# Substitutions in an antibody Fv against an Actinomycetes cupin domain-containing protein

The target is a cupin domain-containing protein from Actinomycetes.

Target sequence, possibly one domain of the protein: MSGLWRIGPEEGAEFPYKPADTDTFHVIEGEAELETPDGEKIEVVAGGIYSFPAGFTATWRTRSPFMKFFVVG

Starting Fv, with VH and VL each numbered sequentially: VH: EVQLVESGAEVKKPGSSVKVSCKASGYPFKGYDMHWVRQAPGQGLEWMGGIMLIYEYEYYAQKFQGRVTITADESTSTAYMELSSLRSEDTAVYYCARTPPESYFGMDVWGQGTTVTVSS VL: QSALTQPASVSGSLGQSVTISCTGTSSYIGAGKPVSWYQQHPGKAPNLMIYENKRASGVSNRFSGSKSGNTASLTISGLQAEDEADYYCSSFNWKLGYVFGGGTKLTVL

In silico complex, binder last:
């Protein structure tokens, strides 16, 4: 499964991030922070490619307008 | 062909619960969000809640927080909405509707609706 | 009382244009907060017409959406009898989720 996922300008998203399958994505625009339950902070930024396994758990915080192309599975 | 097919009409007593199912076909179920929207007779549309299947995240309208539970079963491509402590004002048509992966997209496919009647 | 305000009814004659408004606070219809529009005929499920001021797949170019400040508008040109329906705007907010306007009944004269 693949697609585009975005947060528009002036609106941030904060939600529990728990991918149901491996979520691999290329950040096209913006930045976000993933904070794990033990306090580790992972930055995802435009131009980067990231992959998180099924069941990975963090708080997702979008800092700017954000867009990613993702592949799940 | 993309379809959402809901379970049949229900007649319930006050104080009971109802669980409506929504079976999806023709598209990658996990990649889309699923929402529940109800419409009381002669009234407008009311969003109840939804589930982001890709991130296993459910969220609910404040009005329904604590009474509604939204779940999904990926193996059957089926979403569920359970509404508890039913009252007569919960009499409505209950729709499931999907949104595409883009988070600002509208609800592009709707189920046919499930009539739930709450009466003594 | 809906967080999005629509007129209860509008009317127009065959072949003319009508505009349906949807007004909310900046938390619902501010910059960067896209608005969707749905058409609902009696006894049927709603049908998506407009999202982010774009027409949904298969929707006639007689339907268009726009937004200015905290007001979104659906414009229907060249009115036809089948356009007689209820119309709902909707918005999304990450804290609040989806919200619908109260609906507007369009009568074609």
């Amino acid at each position: 499964m693949s697609g585009l996922w975005r947060i528009g300008p002036e609106e941030g998203a904060e939600f529990p991030y728990k991918p149901a399958d491996t979520d691999t994505f290329h950040v096209i625009e913006g930045e976000a922070e993933l904070e794990t339950p033990d306090g580790e902070k992972i930055e995802v930024v435009a131009g980067g490619i990231y992959s998180f396994p099924a069941g990975f758990t963090a708080t997702w915080r979008t800092r700017s307008p954000f867009m990613k192309f993702f592949v799940v599975g | 062909e993309v379809q959402l097919v809901e379970s049949g009409a229900e007649v319930k007593k006050p104080g009971s619960s109802v669980k409506v199912s929504c079976k999806a076909s023709g598209y990658p179920f996990k990649g889309y969000d699923m929402h529940w929207v109800r419409q009381a007779p002669g009234q407008g549309l009311e969003w109840m809640g939804g589930i982001m299947l890709i991130y296993e995240y459910e969220y609910y309208a404040q009005k329904f927080q604590g009474r509604v539970t939204i779940t999904a079963d990926e193996s059957t491509s089926t979403a569920y909405m359970e509404l508890s402590s039913l009252r007569s004002e919960d009499t409505a048509v209950y729709y499931c509707a999907r949104t595409p992966p883009e988070s600002y997209f509208g609800m592009d496919v709707w189920g046919q609706g499930t009539t739930v009647t709450v009466s003594s | 009382q809906s967080a999005l305000t629509q007129p209860a009814s509008v009317s127009g004659s065959l072949g003319q244009s009508v505009t349906i408004s949807c007004t909310g606070t900046s938390s619902y219809i501010g910059a960067g907060k896209p608005v969707s529009w749905y058409q609902q005929h009696p006894g049927k499920a709603p049908n998506l017409m407009i999202y982010e001021n774009k027409r949904a797949s298969g929707v006639s170019n007689r339907f268009s959406g726009s937004k200015s400040g905290n007001t979104a508008s659906l414009t229907i040109s060249g009115l036809q009898a089948e356009d007689e329906a209820d119309y709902y705007c909707s918005s999304f907010n990450w804290k609040l989720g989806y919200v619908f306007g109260g609906g507007t009944k369009l009568t074609v004269l």

Every structure and outcome here is predicted, and none is measured.

## Candidate 1: VH L53V/S103G

Given VH L53V/S103G, binding is expected to be weaker than for the starting design, which is the template until a candidate surpasses it. VH S103, in CDR-H3, lies against target W5 and hydrogen-bonds to the backbone of target R6, while VH L53, in CDR-H2, only grazes target A20. The candidate has no reliable pose. Glycine removes a hydroxyl and may loosen the loop, but its effect cannot be separated from that of the valine.

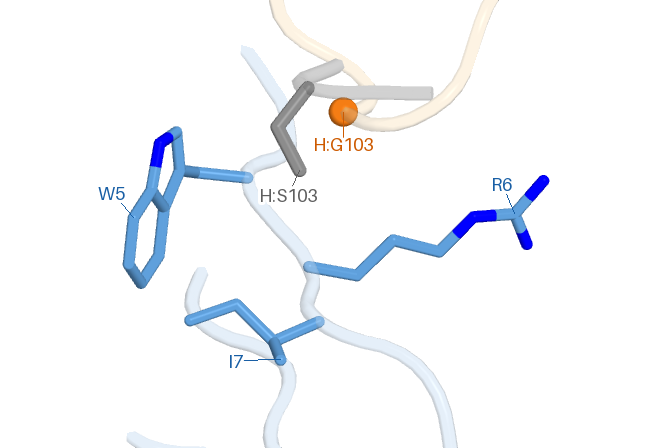
VH S103G, with the old side chain in gray, the new residue in orange and target W5, R6 and I7 in blue. Here and below, any dashes link polar atoms that lie close in one sampled model; the description keeps to bonds found in a majority of the models.

## Candidate 2: VH S103F

For binding to the target, VH S103F is predicted to be detrimental, and the template stays. Phenylalanine has no hydroxyl to offer the backbone of target R6, and its ring may be too bulky beside target W5. Loss of serine's hydrogen bond would fit both this result and the glycine one, though with no dependable structure this remains an inference.

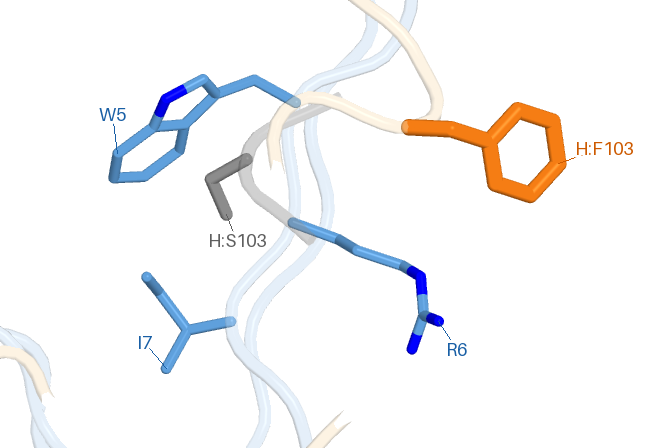
VH S103F laid onto the template's pose, beside target W5, R6 and I7.

## Candidate 3: VH Y55L

Modelled engagement of the target by the VH Y55L variant wanes sharply, so the substitution is dropped. In CDR-H2, VH Y55 nestles among the aromatic target residues W5, F15 and Y17 and hydrogen-bonds to target K68. The leucine variant cannot be placed with confidence. Leucine is hydrophobic but has neither a flat ring nor a hydroxyl, which suggests that this site needs more than a greasy side chain.

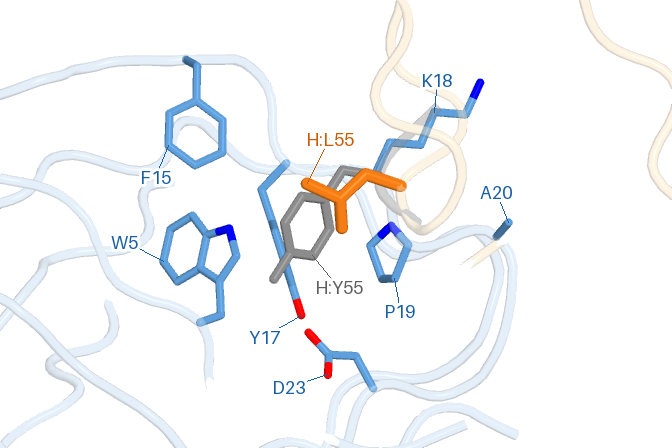
VH Y55L among target residues including W5, F15 and Y17.

## Candidate 4: VH Y57T/VL F92Y

In comparison to the template, the binder carrying VH Y57T/VL F92Y shows a loss of predicted affinity and is set aside. VH Y57, in CDR-H2, rests on target F15 and P16, whereas VL F92, in CDR-L3, only brushes target E11. No trustworthy pose emerges. Threonine is probably too short to cover the surface that tyrosine does, but the added hydroxyl at VL 92 may also contribute.

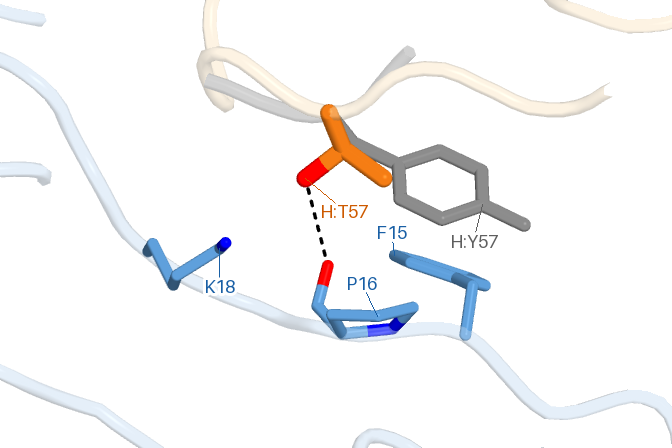
VH Y57T next to target F15, P16 and K18.

## Candidate 5: VH Y57L/VL W94H

VH Y57L/VL W94H likely makes a poorer binder than the template, by prediction, and neither substitution is kept. VL W94, in CDR-L3, spans target W5, I7, A13 and F15 and makes a backbone hydrogen bond to target E11. Histidine is smaller and more polar, and leucine at VH 57 removes the ring lying on target F15 and P16. Reduced packing at either site could explain the result, but the new contacts are uncertain.

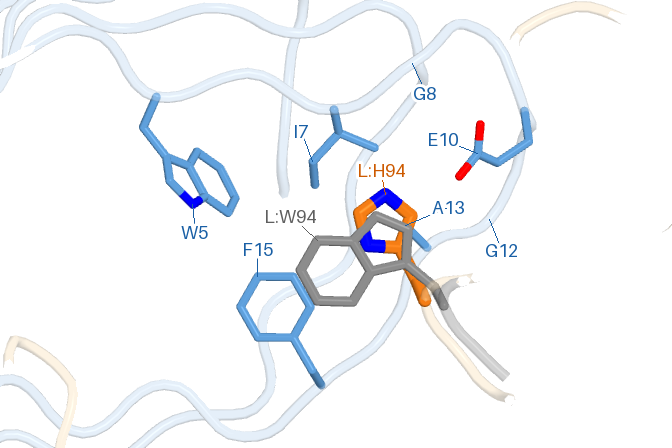
VL W94H with target residues including W5, I7, A13 and F15.

## Candidate 6: VH I54M/VL P34Y

With VH I54M/VL P34Y introduced, predicted affinity rises greatly, and this candidate becomes the template. In CDR-H2, VH I54 contacts target F70 and V72. Methionine contacts target W5 and F70 instead, keeping the main-chain hydrogen bond with target A20. In CDR-L1, VL P34 has no stable contact, while tyrosine reaches target P9.

CDR-H3 also gains backbone hydrogen bonds from VH P101 and E102 to target R6. The longer, unbranched methionine may fit the aromatic patch better and help that loop settle, although this comparison alone cannot divide the credit between the substitutions.

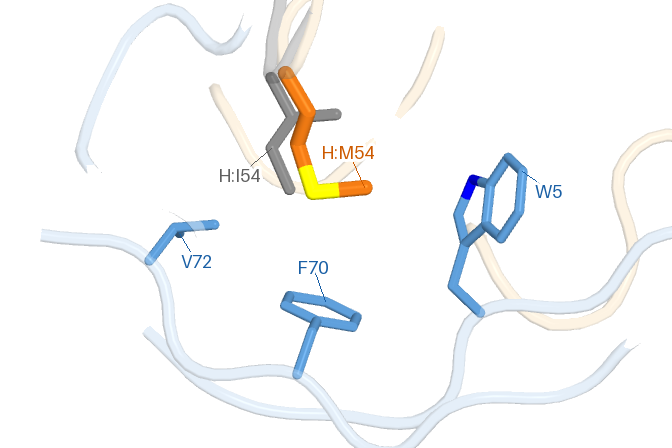
VH I54M beside target W5, F70 and V72.

## Candidate 7: VH L53Y/Y104D

Given VH L53Y/Y104D, binding is expected to be much diminished, and the template is unchanged. VH Y104, in CDR-H3, lies along target R6 and I7 and hydrogen-bonds to target E10 and the backbone of target G8. Aspartate holds no lasting contact there. VH 53 only skims target A20, whether it is leucine or tyrosine.

Elsewhere, target W5 trades VH M54 for VL W94. The main-chain bonds from VH P101 to target R6 and from VH E102 to target L4 disappear, while VH S103 bonds to the target R6 backbone. The contacts point to VH Y104D as the likelier cause, since it puts a short acid near an acidic target loop.

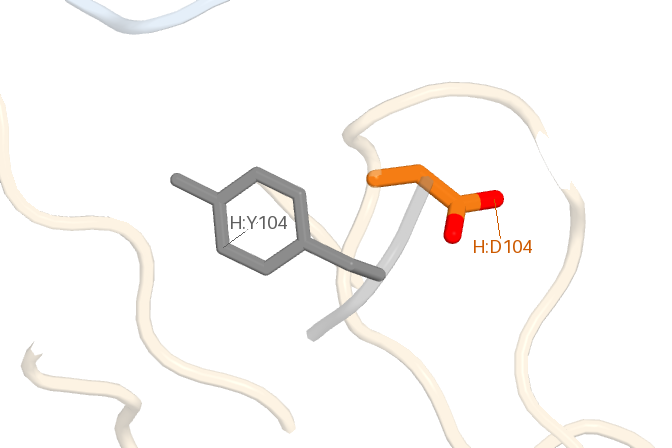
VH Y104D, with the template laid onto the candidate's pose.

## Candidate 8: VH G31I

For binding to the target, VH G31I is computed to be beneficial, and it joins the template. Glycine at this CDR-H1 position hardly reaches target M1. Isoleucine sits against target M1 and F70, and neighbouring VH K30 now meets target M1 as well. The added side chain plausibly fills open space, extending the hydrophobic contact that VH M54 makes around target F70.

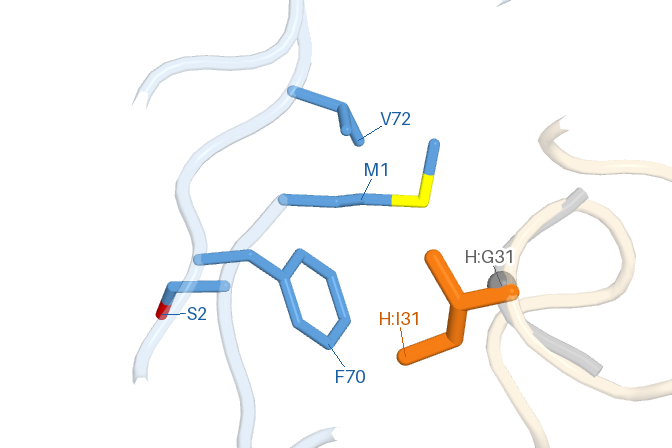
VH G31I with target M1, S2, F70 and V72.

## Candidate 9: VH Y55D

Predicted engagement of the target by the VH Y55D variant drops steeply, so tyrosine stays. No credible pose is found. Aspartate cannot reproduce the ring packing on target W5, F15 and Y17, and burying a charge among aromatics is generally costly, even with target K68 nearby. Together with the leucine result, this suggests that the common problem is loss of the tyrosine ring and hydroxyl.

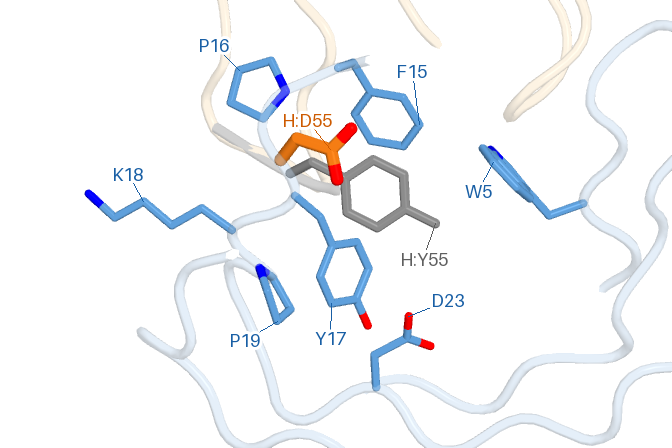
VH Y55D laid onto the template's pose, among target residues including W5, F15, Y17 and D23.

## Candidate 10: VH P28A/VL E52T

Compared with the template, the binder carrying VH P28A/VL E52T shows a large loss of predicted affinity and is not carried forward. In CDR-H1, VH 28 touches target M1 as either proline or alanine. In CDR-L2, VL E52 forms a salt bridge with target R6, and the shorter, neutral threonine finds no steady partner.

CDR-H3 contacts shift too. VH P101 leaves target F70, and VH E102 gives up its packing and main-chain bond with target L4 to lie against target R6, whose backbone now pairs with that of VH S103. The missing salt bridge is the most direct explanation, but removing a loop-stiffening proline may also matter.

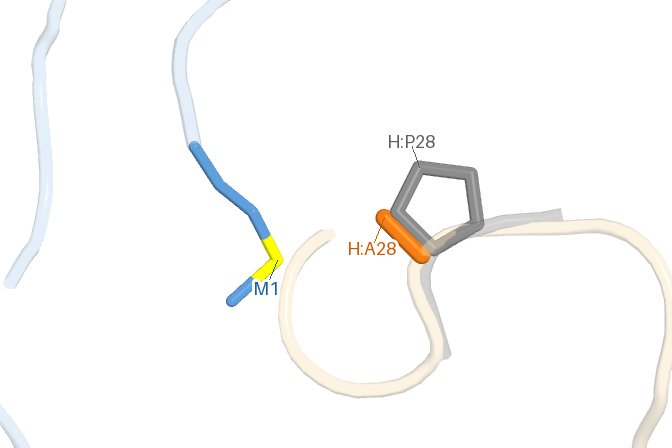
VH P28A beside target M1.

## Candidate 11: VH L53Y/Y57V

VH L53Y/Y57V is predicted to give a far poorer binder than the template, which is retained. The pose is unresolved. Valine removes the ring that covers target F15 and P16, while tyrosine adds bulk at VH 53, where contact with target A20 is marginal. Threonine, leucine and valine at VH 57 all appear in lower-ranked candidates, consistent with a need for an aromatic ring, but each comes with another substitution.

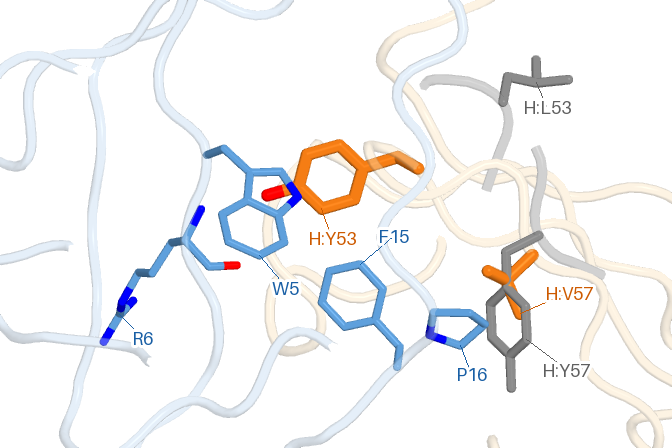
VH L53Y/Y57V laid onto the template's pose, with target W5, R6, F15 and P16.

## Candidate 12: VH M54I

With VH M54I introduced, computed affinity falls steeply, and methionine is kept. This reversal isolates VH 54: even with VL Y34 and VH I31 present, isoleucine yields no convincing pose. Methionine's flexible chain reaches target W5 and F70, and an isoleucine, branched close to the backbone, presumably fits that space less well. The result supports a major role for methionine in candidate 6, while the contribution of VL Y34 stays unknown.

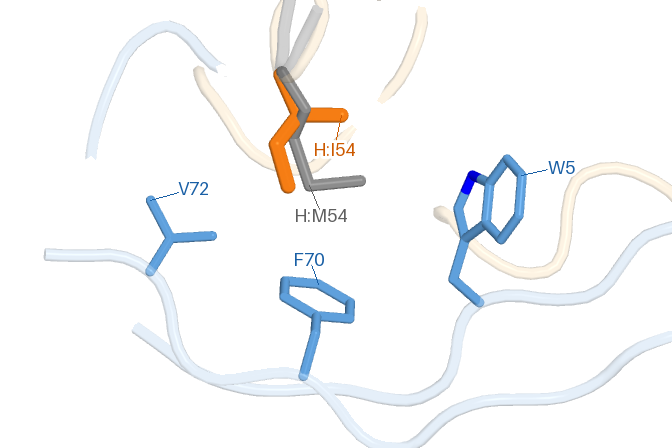
VH M54I near target W5, F70 and V72.

## Candidate 13: VH K30R/F105Y

Given VH K30R/F105Y, binding is expected to improve, and both substitutions enter the template. In CDR-H1, arginine preserves lysine's contact with target M1 and its salt bridge with target D21. In CDR-H3, VH F105 scarcely meets target R6, whereas tyrosine leans on target E10 and hydrogen-bonds to it. A hydroxyl suits this acidic neighbour and is the more visible source of the gain, though a contribution from arginine cannot be excluded.

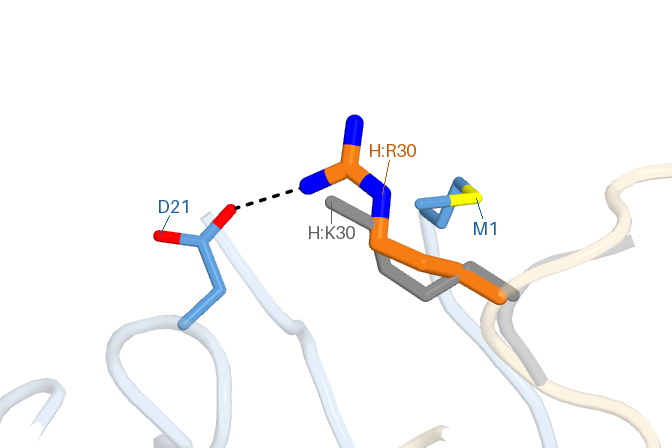
VH K30R with target M1 and D21.

## Candidate 14: VH P101S/VL F92Y

For binding to the target, VH P101S/VL F92Y is predicted to be strongly detrimental, and the template stands. VH P101, in CDR-H3, sits against target W5 and F70 and shares a main-chain hydrogen bond with target R6. Serine keeps only the contact with target W5. VL F92 rests on target E10 in this template, but tyrosine there makes no persistent contact.

VH Y104 and Y105 also lose their hydrogen bonds to target E10, and VH E56 loses its salt bridge with target K18, while VL W94 picks up target E14. Proline may hold CDR-H3 in shape, or the hydroxyl at VL 92 may disturb the cluster around target E10. Neither is tested alone.

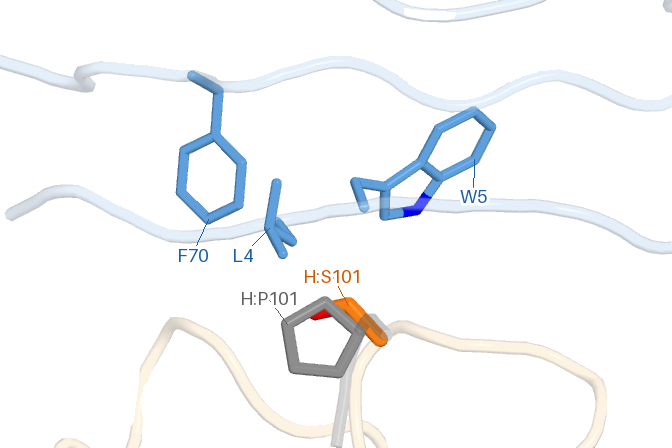
VH P101S beside target L4, W5 and F70.

## Candidate 15: VH Y104E

Modelled engagement of the target by the VH Y104E variant weakens, and tyrosine remains. VH Y104 covers target R6, I7 and E10 and hydrogen-bonds to target E10 and the target G8 backbone. Glutamate instead places a negative charge near target E11. Target E10 also loses its hydrogen bond from VH Y105 and its contact with VL W94. Lost ring packing, together with an acid poorly suited to this acidic loop, would fit both this result and the aspartate in candidate 7.

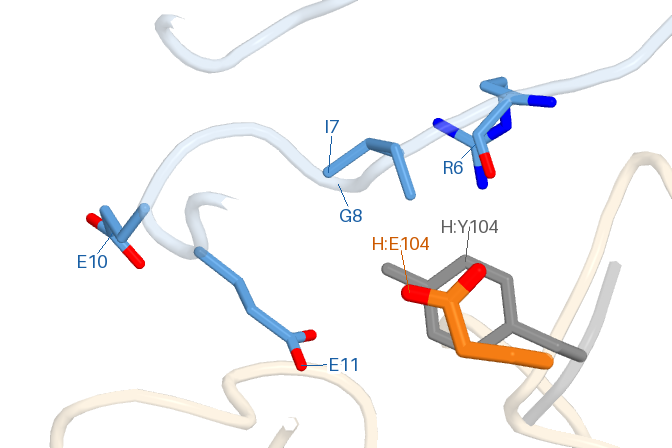
VH Y104E with target R6, I7, G8, E10 and E11.

## VH K30R/G31I/I54M/F105Y with VL P34Y

The best design overall is candidate 13. It is predicted to bind far better than the starting Fv, and its interface is modelled with confidence.

Final sequence: VH: EVQLVESGAEVKKPGSSVKVSCKASGYPFRIYDMHWVRQAPGQGLEWMGGIMLMYEYEYYAQKFQGRVTITADESTSTAYMELSSLRSEDTAVYYCARTPPESYYGMDVWGQGTTVTVSS VL: QSALTQPASVSGSLGQSVTISCTGTSSYIGAGKYVSWYQQHPGKAPNLMIYENKRASGVSNRFSGSKSGNTASLTISGLQAEDEADYYCSSFNWKLGYVFGGGTKLTVL

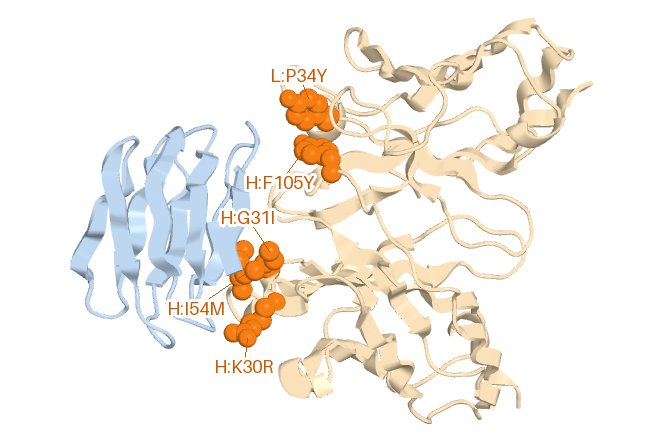
The whole final complex, with the target in pale blue, the binder in pale orange and the side chains that differ from the start as orange spheres.

## What the predictions favor for this target

The predictions favor close hydrophobic coverage of target W5, F15, Y17 and F70. Single substitutions give the clearest support for tyrosine at VH 55, flexible methionine at VH 54 and isoleucine at VH 31, which extends the patch to target M1. VH Y57, VH P101 and VL W94 add to this packing, although their support comes from paired substitutions.

Around the target's acidic E10 and E11, they favor neutral aromatics, with VH Y104 and Y105 supplying hydrogen bonds. Elsewhere the preferred design matches charges: VL E52 with target R6, VH E56 with target K18, and VH R30 with target D21. It also pairs the CDR-H3 backbone with target L4 and R6.

They argue against leucine or aspartate at VH 55, isoleucine at VH 54, an acid at VH 104 and phenylalanine in place of the small, polar VH S103. With less certainty, they also discourage glycine at VH 103, shrinking VH Y57 or VL W94, and replacing VH P101 or VL E52. Substitutions at VH P28, VH L53 and VL F92 appear only in lower-ranked pairs, so their own effects remain open.